# Antibody variants at a helix and strand of an Enterococcus universal stress protein

A surface that mixes carboxylates with hydrocarbon poses two problems at once: a binder must replace the water it strips from the charged groups, and it must fit the nonpolar side chains beside them. The site considered here, on a universal stress protein from Enterococcus, is such a surface, formed by a helix, a neighbouring strand and the loop between them. Every structure and every judgement of binding below comes from computation, and none from experiment.

Target sequence: MKESYKKILVAVDGSTASTDAFNEALNIAERNGAKLFILTVVDYKFSLGDPAFINDALKFHLNNAEIELEQLIANSDISKLDYETKIDSGNPKRKIVDYAVETQVDLIIVGSTGKGAVEQAIVGSTTAYVVNHASCNVMVVKP

Starting antibody Fv: VH: QVQLVQSGAEVKKPGASVKVSCKAFGYAIIVYDIHWVRQAPGQGLEWVGWIKPKNGKTNYAQKFQGRVTMTRDTSISTAYMELSRLRSDDTAVYYCARLSISLNALNIWGQGTMVTVSS VL: DIQMTQSPSSVSASVGDRVTIACRASESVGSSLNWYQQRPGKAPQLLIYAASSLQSGVPSRFSGSGSGTDFTLTINSLQPEDFATYYCQQYYSTRFTFGGGTKLEIK

Structure prediction before any mutation:
């Protein structure tokens, strides 16, 4: 059993679930005196097939992700924490696990992705992948 | 629009200190790391350090350890760089710049502040 | 700290020419390499990030390539506004370093 967490990763995607995970991560990081790593992954699978349009769509989505992250940070009480932010693009489930290894975090915090028209899933595919493939503890924050 | 506006030119004697300000407009200064970069006349860019305005954490180039202090006042959206024990070779333009999270690059720069150190 | 070496230190060229500027890191920086353009009397401006990605508004005649220790900035078909000084900069380390710069002058 870990005495305390030292490095915590939270994944955010602009959804309500990820905002709830972020707020929980702030509380946990503060209680543990941990460094918080905040990751946003832009999933470019929504881009159209032409390579030129894919590049333009990616730049648009990266800019939007930065604006959303700016608002999240600005509206939070994160000033007591040591933290880092990162925006990446690609497959979210793989990028989250890869960044957790890179930063050597001892806890990953993610939200549930079971909301919306397809509510038969309690845990979304990204969250399930992270739980199964992370080399550290994973906390799933429910709405 | 997003911009960084720096304080005006300064003339100092050797041994004095200078404090340059960098005021942010159009965004929440607390979110983005502020870097300081200097350029002596006719010379290249030299990284001085950064401050994370949210928590005040800093990181300085080894050359400036012990002589530079970076601070901020988030209530007025302003970052500061103070350089002490000035020498003539500290004569330079001092820039502040904002680090973009998505680009990992200095994409917004202040206009620069000329600091002249002379007898 | 990671040292960044640019070559050549200066180059003379004519409008329409193709120019290549090199940047070498003292140790691997992966793709954590940016390029800046500085026109006389102006603050630097971001040109290329992540070794090869063009910043918004940068003309397609600019391109970046390389990874690890060796990086290249290429300018195809030089225009009058391209005569400036170019700097590479690594962010692999938490302590950034710039190359010494390459001044591009009109022949």
């Amino acid at each position: 059993m870990k005495e305390s967490y030292k490095k915590i990763l939270v994944a955010v995607d602009g959804s309500t679930a990820s905002t709830d995970a972020f707020n929980e991560a702030l509380n946990i990081a503060e209680r543990n005196g941990a460094k918080l790593f905040i990751l946003t992954v832009v999933d470019y699978k929504f881009s159209l097939g032409d390579p030129a349009f894919i590049n333009d769509a990616l730049k648009f989505h990266l800019n939007n992700a930065e604006i959303e992250l700016e608002q999240l940070i600005a509206n939070s009480d994160i000033s007591k924490l040591d933290y880092e932010t990162k925006i990446d693009s690609g497959n979210p489930k793989r990028k989250i696990v890869d960044y957790a290894v890179e930063t050597q975090v001892d806890l990953i915090i993610v939200g549930s992705t079971g909301k919306g028209a397809v509510e038969q899933a309690i845990v979304g595919s990204t969250t399930a992948y992270v739980v199964n493939h992370a080399s550290c503890n994973v906390m799933v924050v429910k709405p | 629009q997003v911009q960084l506006v720096q304080s005006g030119a300064e003339v100092k004697k050797p041994g004095a200190s200078v404090k340059v300000s960098c005021k942010a407009f159009g965004y929440a200064i607390i979110v983005y790391d502020i870097h300081w970069v200097r350029q002596a006349p006719g010379q290249g860019l030299e990284w001085v350090g950064w401050i994370k305005p949210k928590n005040g954490k800093t990181n300085y180039a080894q050359k400036f350890q012990g002589r530079v202090t970076m601070t901020r006042d988030t209530s007025i959206s302003t970052a500061y760089m103070e350089l002490s024990r000035l020498r003539s070779d500290d004569t330079a333009v001092y820039y502040c710049a904002r680090l973009s999270i998505s680009l990992n690059a200095l994409n917004i720069w202040g206009q620069g502040t000329m600091v002249t150190v002379s007898s | 700290d990671i040292q960044m070496t640019q070559s050549p230190s200066s180059v003379s060229a004519s409008v329409g020419d193709r120019v290549t500027i090199a940047c070498r890191a003292s140790e691997s920086v992966g793709s954590s390499l940016n390029w800046y353009q500085q026109r006389p009397g102006k603050a630097p401006q971001l040109l290329i990030y992540a070794a090869s990605s063009l910043q918004s508004g940068v003309p397609s005649r600019f391109s970046g390539s390389g990874s690890g220790t060796d990086f290249t900035l290429t300018i195809n078909s030089l225009q009058p506004e391209d005569f400036a000084t170019y700097y590479c900069q690594q962010y692999y380390s938490t302590r950034f370093t710039f190359g010494g710069g390459t001044k591009l002058e009109i022949k």

Residues are numbered sequentially along each chain rather than by an antibody scheme. Antibody residues are marked heavy or light, and unmarked residues belong to the target. Each variant is built on and compared with the reference, the best design up to that point.

## CDR-H3 between helix and strand

The first variant carries heavy I101V. In the starting design, this isoleucine lies against L69 of the helix and T85, K86 and I87 of the strand, and it makes a backbone hydrogen bond with E66. The mutation is predicted to be severely damaging. No reliable pose emerges, so the valine's contacts are unknown. Valine keeps the β-branch but is one carbon shorter, which suggests that spanning helix and strand takes the full reach of isoleucine.

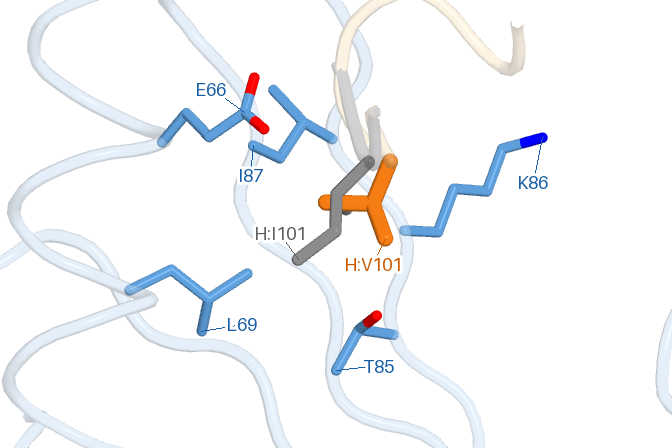
Heavy I101V laid onto the reference pose beside E66, L69, T85, K86 and I87, with the old side chain gray, the new one orange and target residues blue. Dashes in these pictures mark polar contacts in a single prediction; some don't hold up in repeat predictions, and the text doesn't count them.

Next door, heavy S100V replaces a serine that hydrogen-bonds to E66. The prediction is again one of severe damage, with no dependable placement of the antibody. Valine has no hydroxyl to offer, and it may leave the carboxylate partly buried and short of a partner.

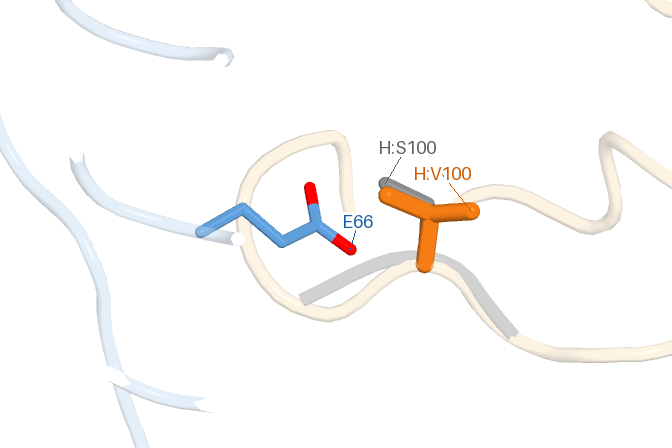
Heavy S100V superimposed on the reference pose, with E66.

Heavy I101N is paired with light L54I, changing both the bridging isoleucine and a CDR-L2 leucine that only grazes K59. Together they are predicted to be highly damaging, and the bound arrangement is uncertain. A polar amide would plausibly sit poorly between L69 and I87, although the light-chain mutation may contribute.

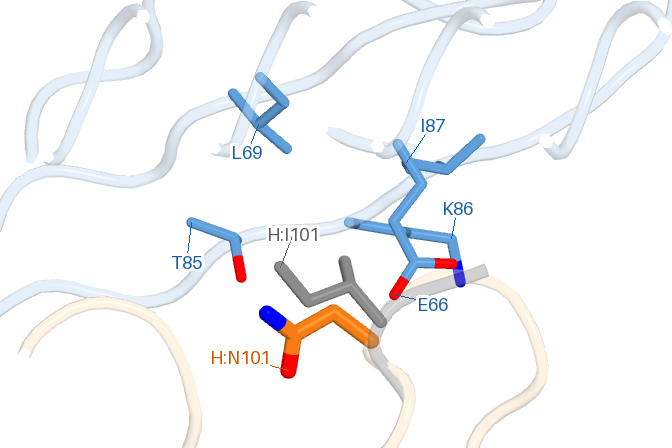
Heavy I101N placed on the reference pose among E66, L69, T85, K86 and I87.

Heavy S100Y/I101F puts aromatic rings in place of the serine bonded to E66 and the isoleucine resting on L69 and the strand. Substantial damage is predicted, and no credible complex results. The rings may be too bulky for a loop held so close to the target, but their effects cannot be separated.

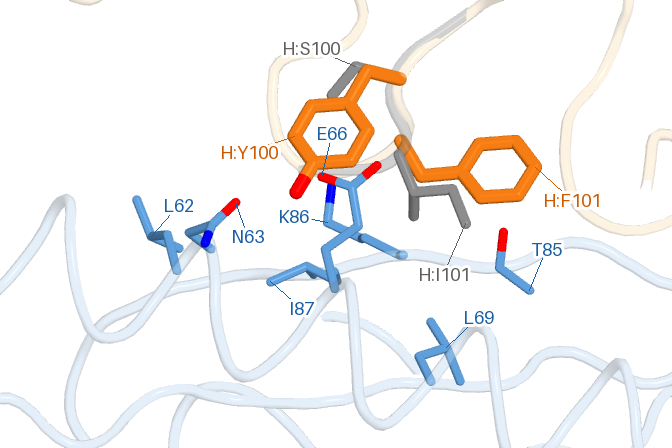
Heavy S100Y/I101F overlaid on the reference pose, near L62, N63, E66, L69 and I87.

## Hydrogen bonds along the helix and loop

In heavy Y32N/N55L, two hydrogen-bonding residues change. The CDR-H1 tyrosine lies against E66 and E70 and bonds to both, while the CDR-H2 asparagine touches S79 and bonds to the backbone of L81. This variant is predicted to be strongly damaging and gives no trustworthy pose. Asparagine probably lacks the tyrosine's reach, and a leucine side chain cannot hydrogen-bond; either loss could be responsible.

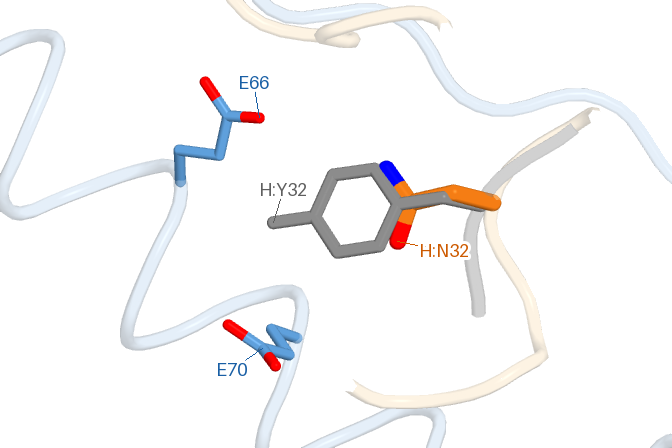
Heavy Y32N laid onto the reference pose, with E66 and E70.

Heavy N55W/I101D alters the same asparagine, beside S79 and L81, along with the isoleucine between L69 and I87. The predicted damage is large, and the antibody cannot be placed with confidence. Aspartate would bring a negative charge onto a nonpolar patch near E66, and tryptophan might crowd the target loop, though neither is examined alone.

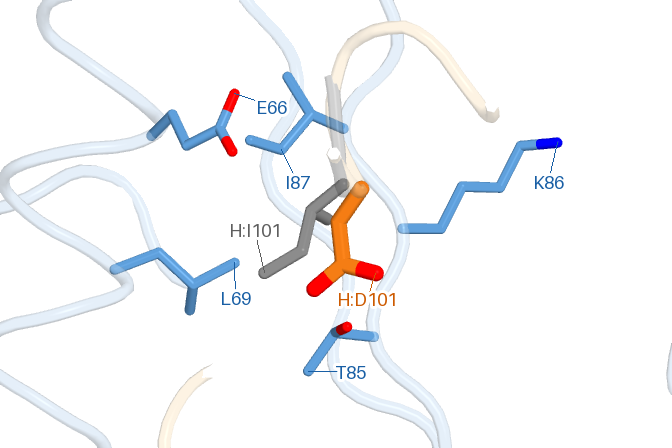
Heavy I101D on the reference pose, surrounded by E66, L69, T85, K86 and I87.

Heavy S102A removes the hydroxyl from a serine that contacts E66 and I87 and bonds to E66 through both side chain and backbone. It is predicted to be advantageous, and the variant becomes the reference. Alanine keeps the backbone bond and now rests against L62 and E66, while heavy Y32 loses its own bond to E66. Since the design gains despite giving up these hydrogen bonds, they may have barely repaid the cost of shedding water, and a methyl group near L62 may be the better match.

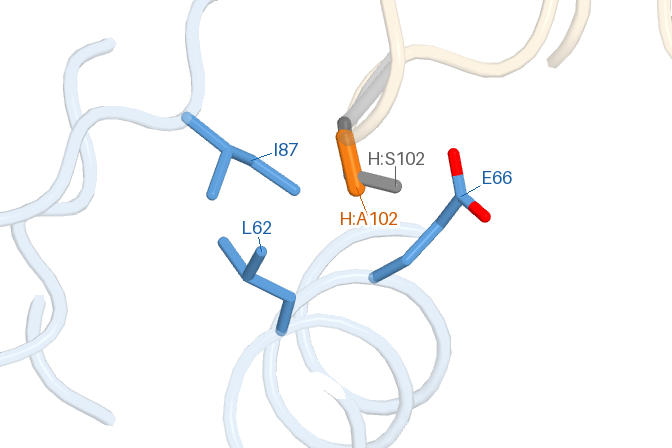
Heavy S102A with L62, E66 and I87.

## CDR-H2 and the surroundings of Y83

Heavy I34V/K54A shortens an isoleucine that has no persistent target contact and a lysine that, in the current reference, lies along I78, S79 and Y83 and bonds to the backbones of I73 and S76. The pair is predicted to be strongly advantageous, and both mutations are carried forward. Alanine touches only Y83, and valine still makes no lasting contact. The contacts alone do not explain the gain. Confining a flexible, charged lysine may have been costly, or the valine may adjust how CDR-H1 sits.

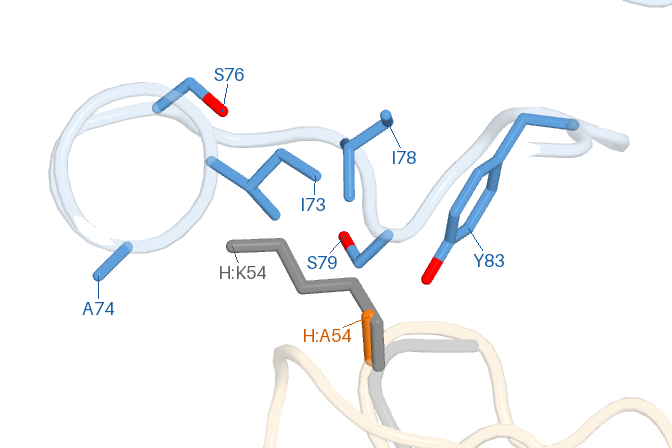
Heavy K54A with I73, A74, S76, I78, S79 and Y83.

Heavy I29F/A54G then removes the methyl group resting on Y83 and enlarges a CDR-H1 residue that makes no stable contact. Predicted to be advantageous, this combination becomes the new reference. Glycine only brushes I78, S79 and Y83, and phenylalanine stays off the target, but heavy A28 gains contact with E70 and heavy N55 with Y83. The two loops may be settling more closely onto the surface.

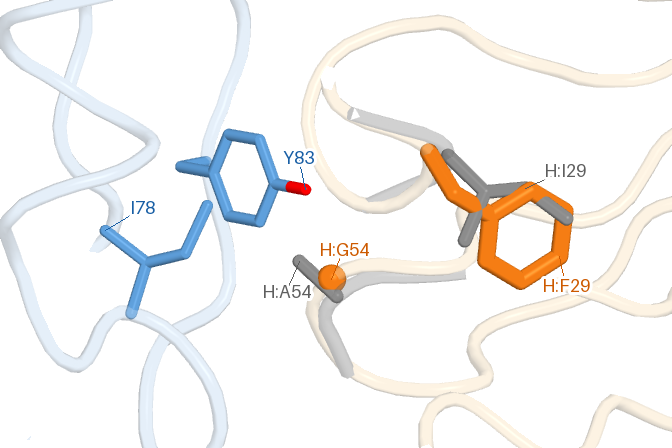
Heavy I29F/A54G, with I78 and Y83.

Heavy G54A restores the methyl group where glycine skims I78, S79 and Y83, keeping heavy F29. The change is predicted to be tolerated, with essentially no effect, so the reference retains glycine. Alanine again meets Y83. The equivalence of these small residues points to heavy I29F as the likely source of the preceding gain, perhaps through packing within the antibody.

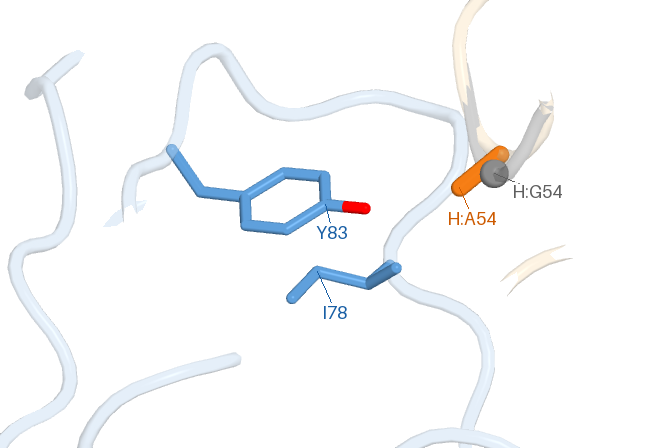
Heavy G54A beside I78 and Y83.

With heavy G54I, the same lightly touching glycine gives way to a larger, branched side chain. Here the mutation is predicted to be damaging. Isoleucine contacts S79 and Y83, but heavy K52 loses Y83, and heavy N55 loses both S79 and its bond to the L81 backbone. The added bulk appears to lift its neighbours off the target.

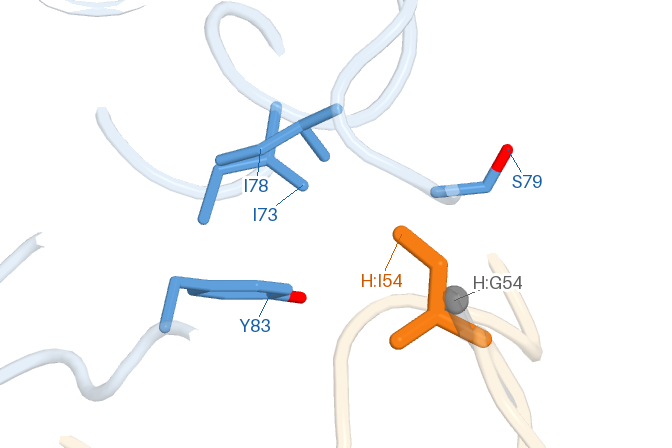
Heavy G54I with I73, I78, S79 and Y83.

Heavy F29I/K52H returns the noncontacting phenylalanine to isoleucine and replaces a lysine that leans on Y83. Severe damage is predicted, without a reliable pose to inspect. The reversion probably surrenders the earlier gain, and histidine may be unable to follow the lysine's long chain across the tyrosine, but the share of each is unknown.

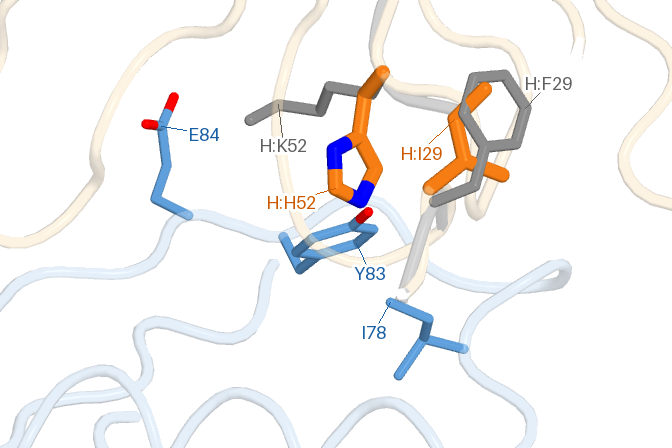
Heavy F29I/K52H superimposed on the reference pose, with I78, Y83 and E84.

## The helix face and the light-chain edge

Heavy V31H changes a valine seated against E70, I73 and A74. This single mutation is predicted to be highly damaging and leaves the complex poorly defined. A compact nonpolar group seems suited to this stretch of helix, where a larger, more polar imidazole may not fit.

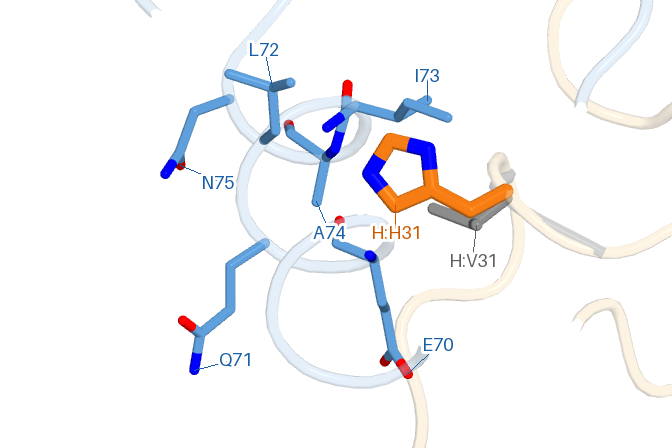
Heavy V31H laid onto the reference pose, along the target from E70 to N75.

Heavy Y32L/I101L substitutes leucine for both the tyrosine, which covers E66 and E70 and still bonds to E70, and the isoleucine touching L69, T85, K86 and I87. The variant is predicted to be severely damaging. Heavy L32 scarcely reaches the glutamates, and heavy A28 loses its backbone bond to E70. Heavy L101 keeps the backbone bond to E66 and its contacts with T85 and I87, but loses L69 and K86. Both positions thus hold the helix less fully, suggesting that hydrophobicity cannot substitute for shape, although neither mutation is isolated.

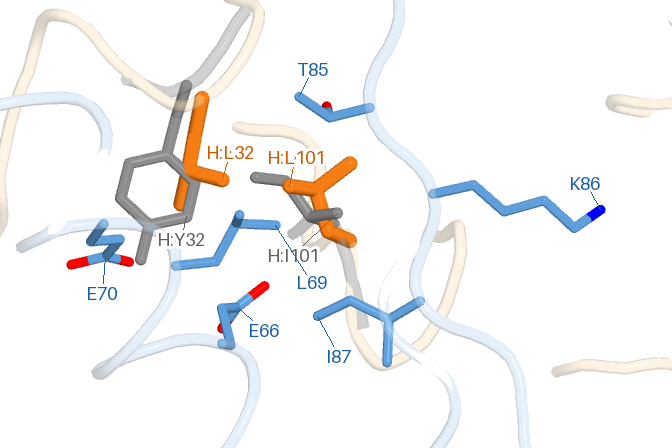
Heavy Y32L/I101L with E66, L69, E70, T85, K86 and I87.

Light Q55W replaces a CDR-L2 glutamine in marginal contact with K59. It is predicted to be tolerated, bringing no appreciable change, and is not carried forward. Tryptophan finds no lasting contact, probably because this position lies at the periphery of the site.

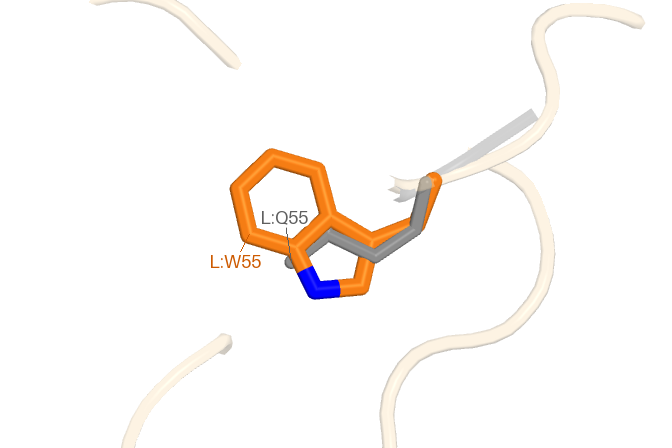
Light Q55W, with no target residue near enough to be drawn.

## What the site favors

The best design carries heavy I29F/I34V/K54G/S102A and an unchanged light chain. Its interface is modelled with confidence, and the combined mutations are predicted to be strongly advantageous relative to the start.

Final Fv: VH: QVQLVQSGAEVKKPGASVKVSCKAFGYAFIVYDVHWVRQAPGQGLEWVGWIKPGNGKTNYAQKFQGRVTMTRDTSISTAYMELSRLRSDDTAVYYCARLSIALNALNIWGQGTMVTVSS VL: DIQMTQSPSSVSASVGDRVTIACRASESVGSSLNWYQQRPGKAPQLLIYAASSLQSGVPSRFSGSGSGTDFTLTINSLQPEDFATYYCQQYYSTRFTFGGGTKLEIK

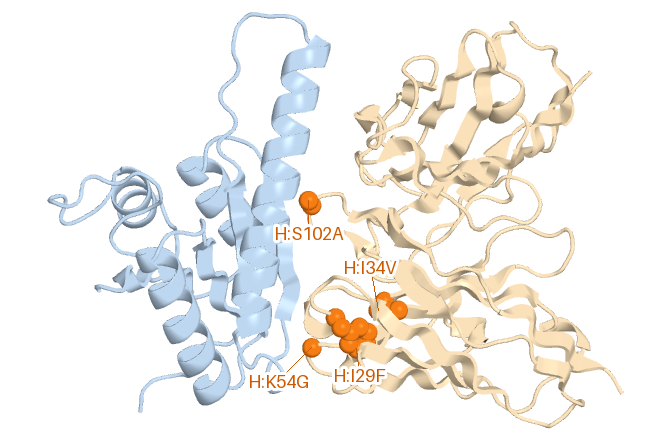
The whole final complex, with the target pale blue, the antibody pale orange and side chains that differ from the start as orange spheres.

The predictions favor an interface carried by the heavy chain, with the light chain adding a backbone hydrogen bond from light L54 to K59. E66 is the polar centre, met by a salt bridge from heavy R98, a hydrogen bond from heavy S100 and backbone bonds from heavy I101 and heavy A102. The preferred side chains here are a small hydroxyl-bearing one at heavy 100, isoleucine at heavy 101 to span helix and strand, and alanine at heavy 102 beside L62. Compact heavy V31 and aromatic heavy Y32 cover the helix around E70.

At the target loop, the predictions favor glycine or alanine at heavy 54, which appears to leave room for heavy K52 on Y83 and heavy N55 at the L81 backbone, while heavy K57 pairs with D82. Phenylalanine at heavy 29 probably helps indirectly. They disfavor bulk at heavy 54, histidine at heavy 31, valine at heavy 100 and shortening of heavy I101; every variant that replaces this isoleucine, alone or in combination, is predicted to bind far less well.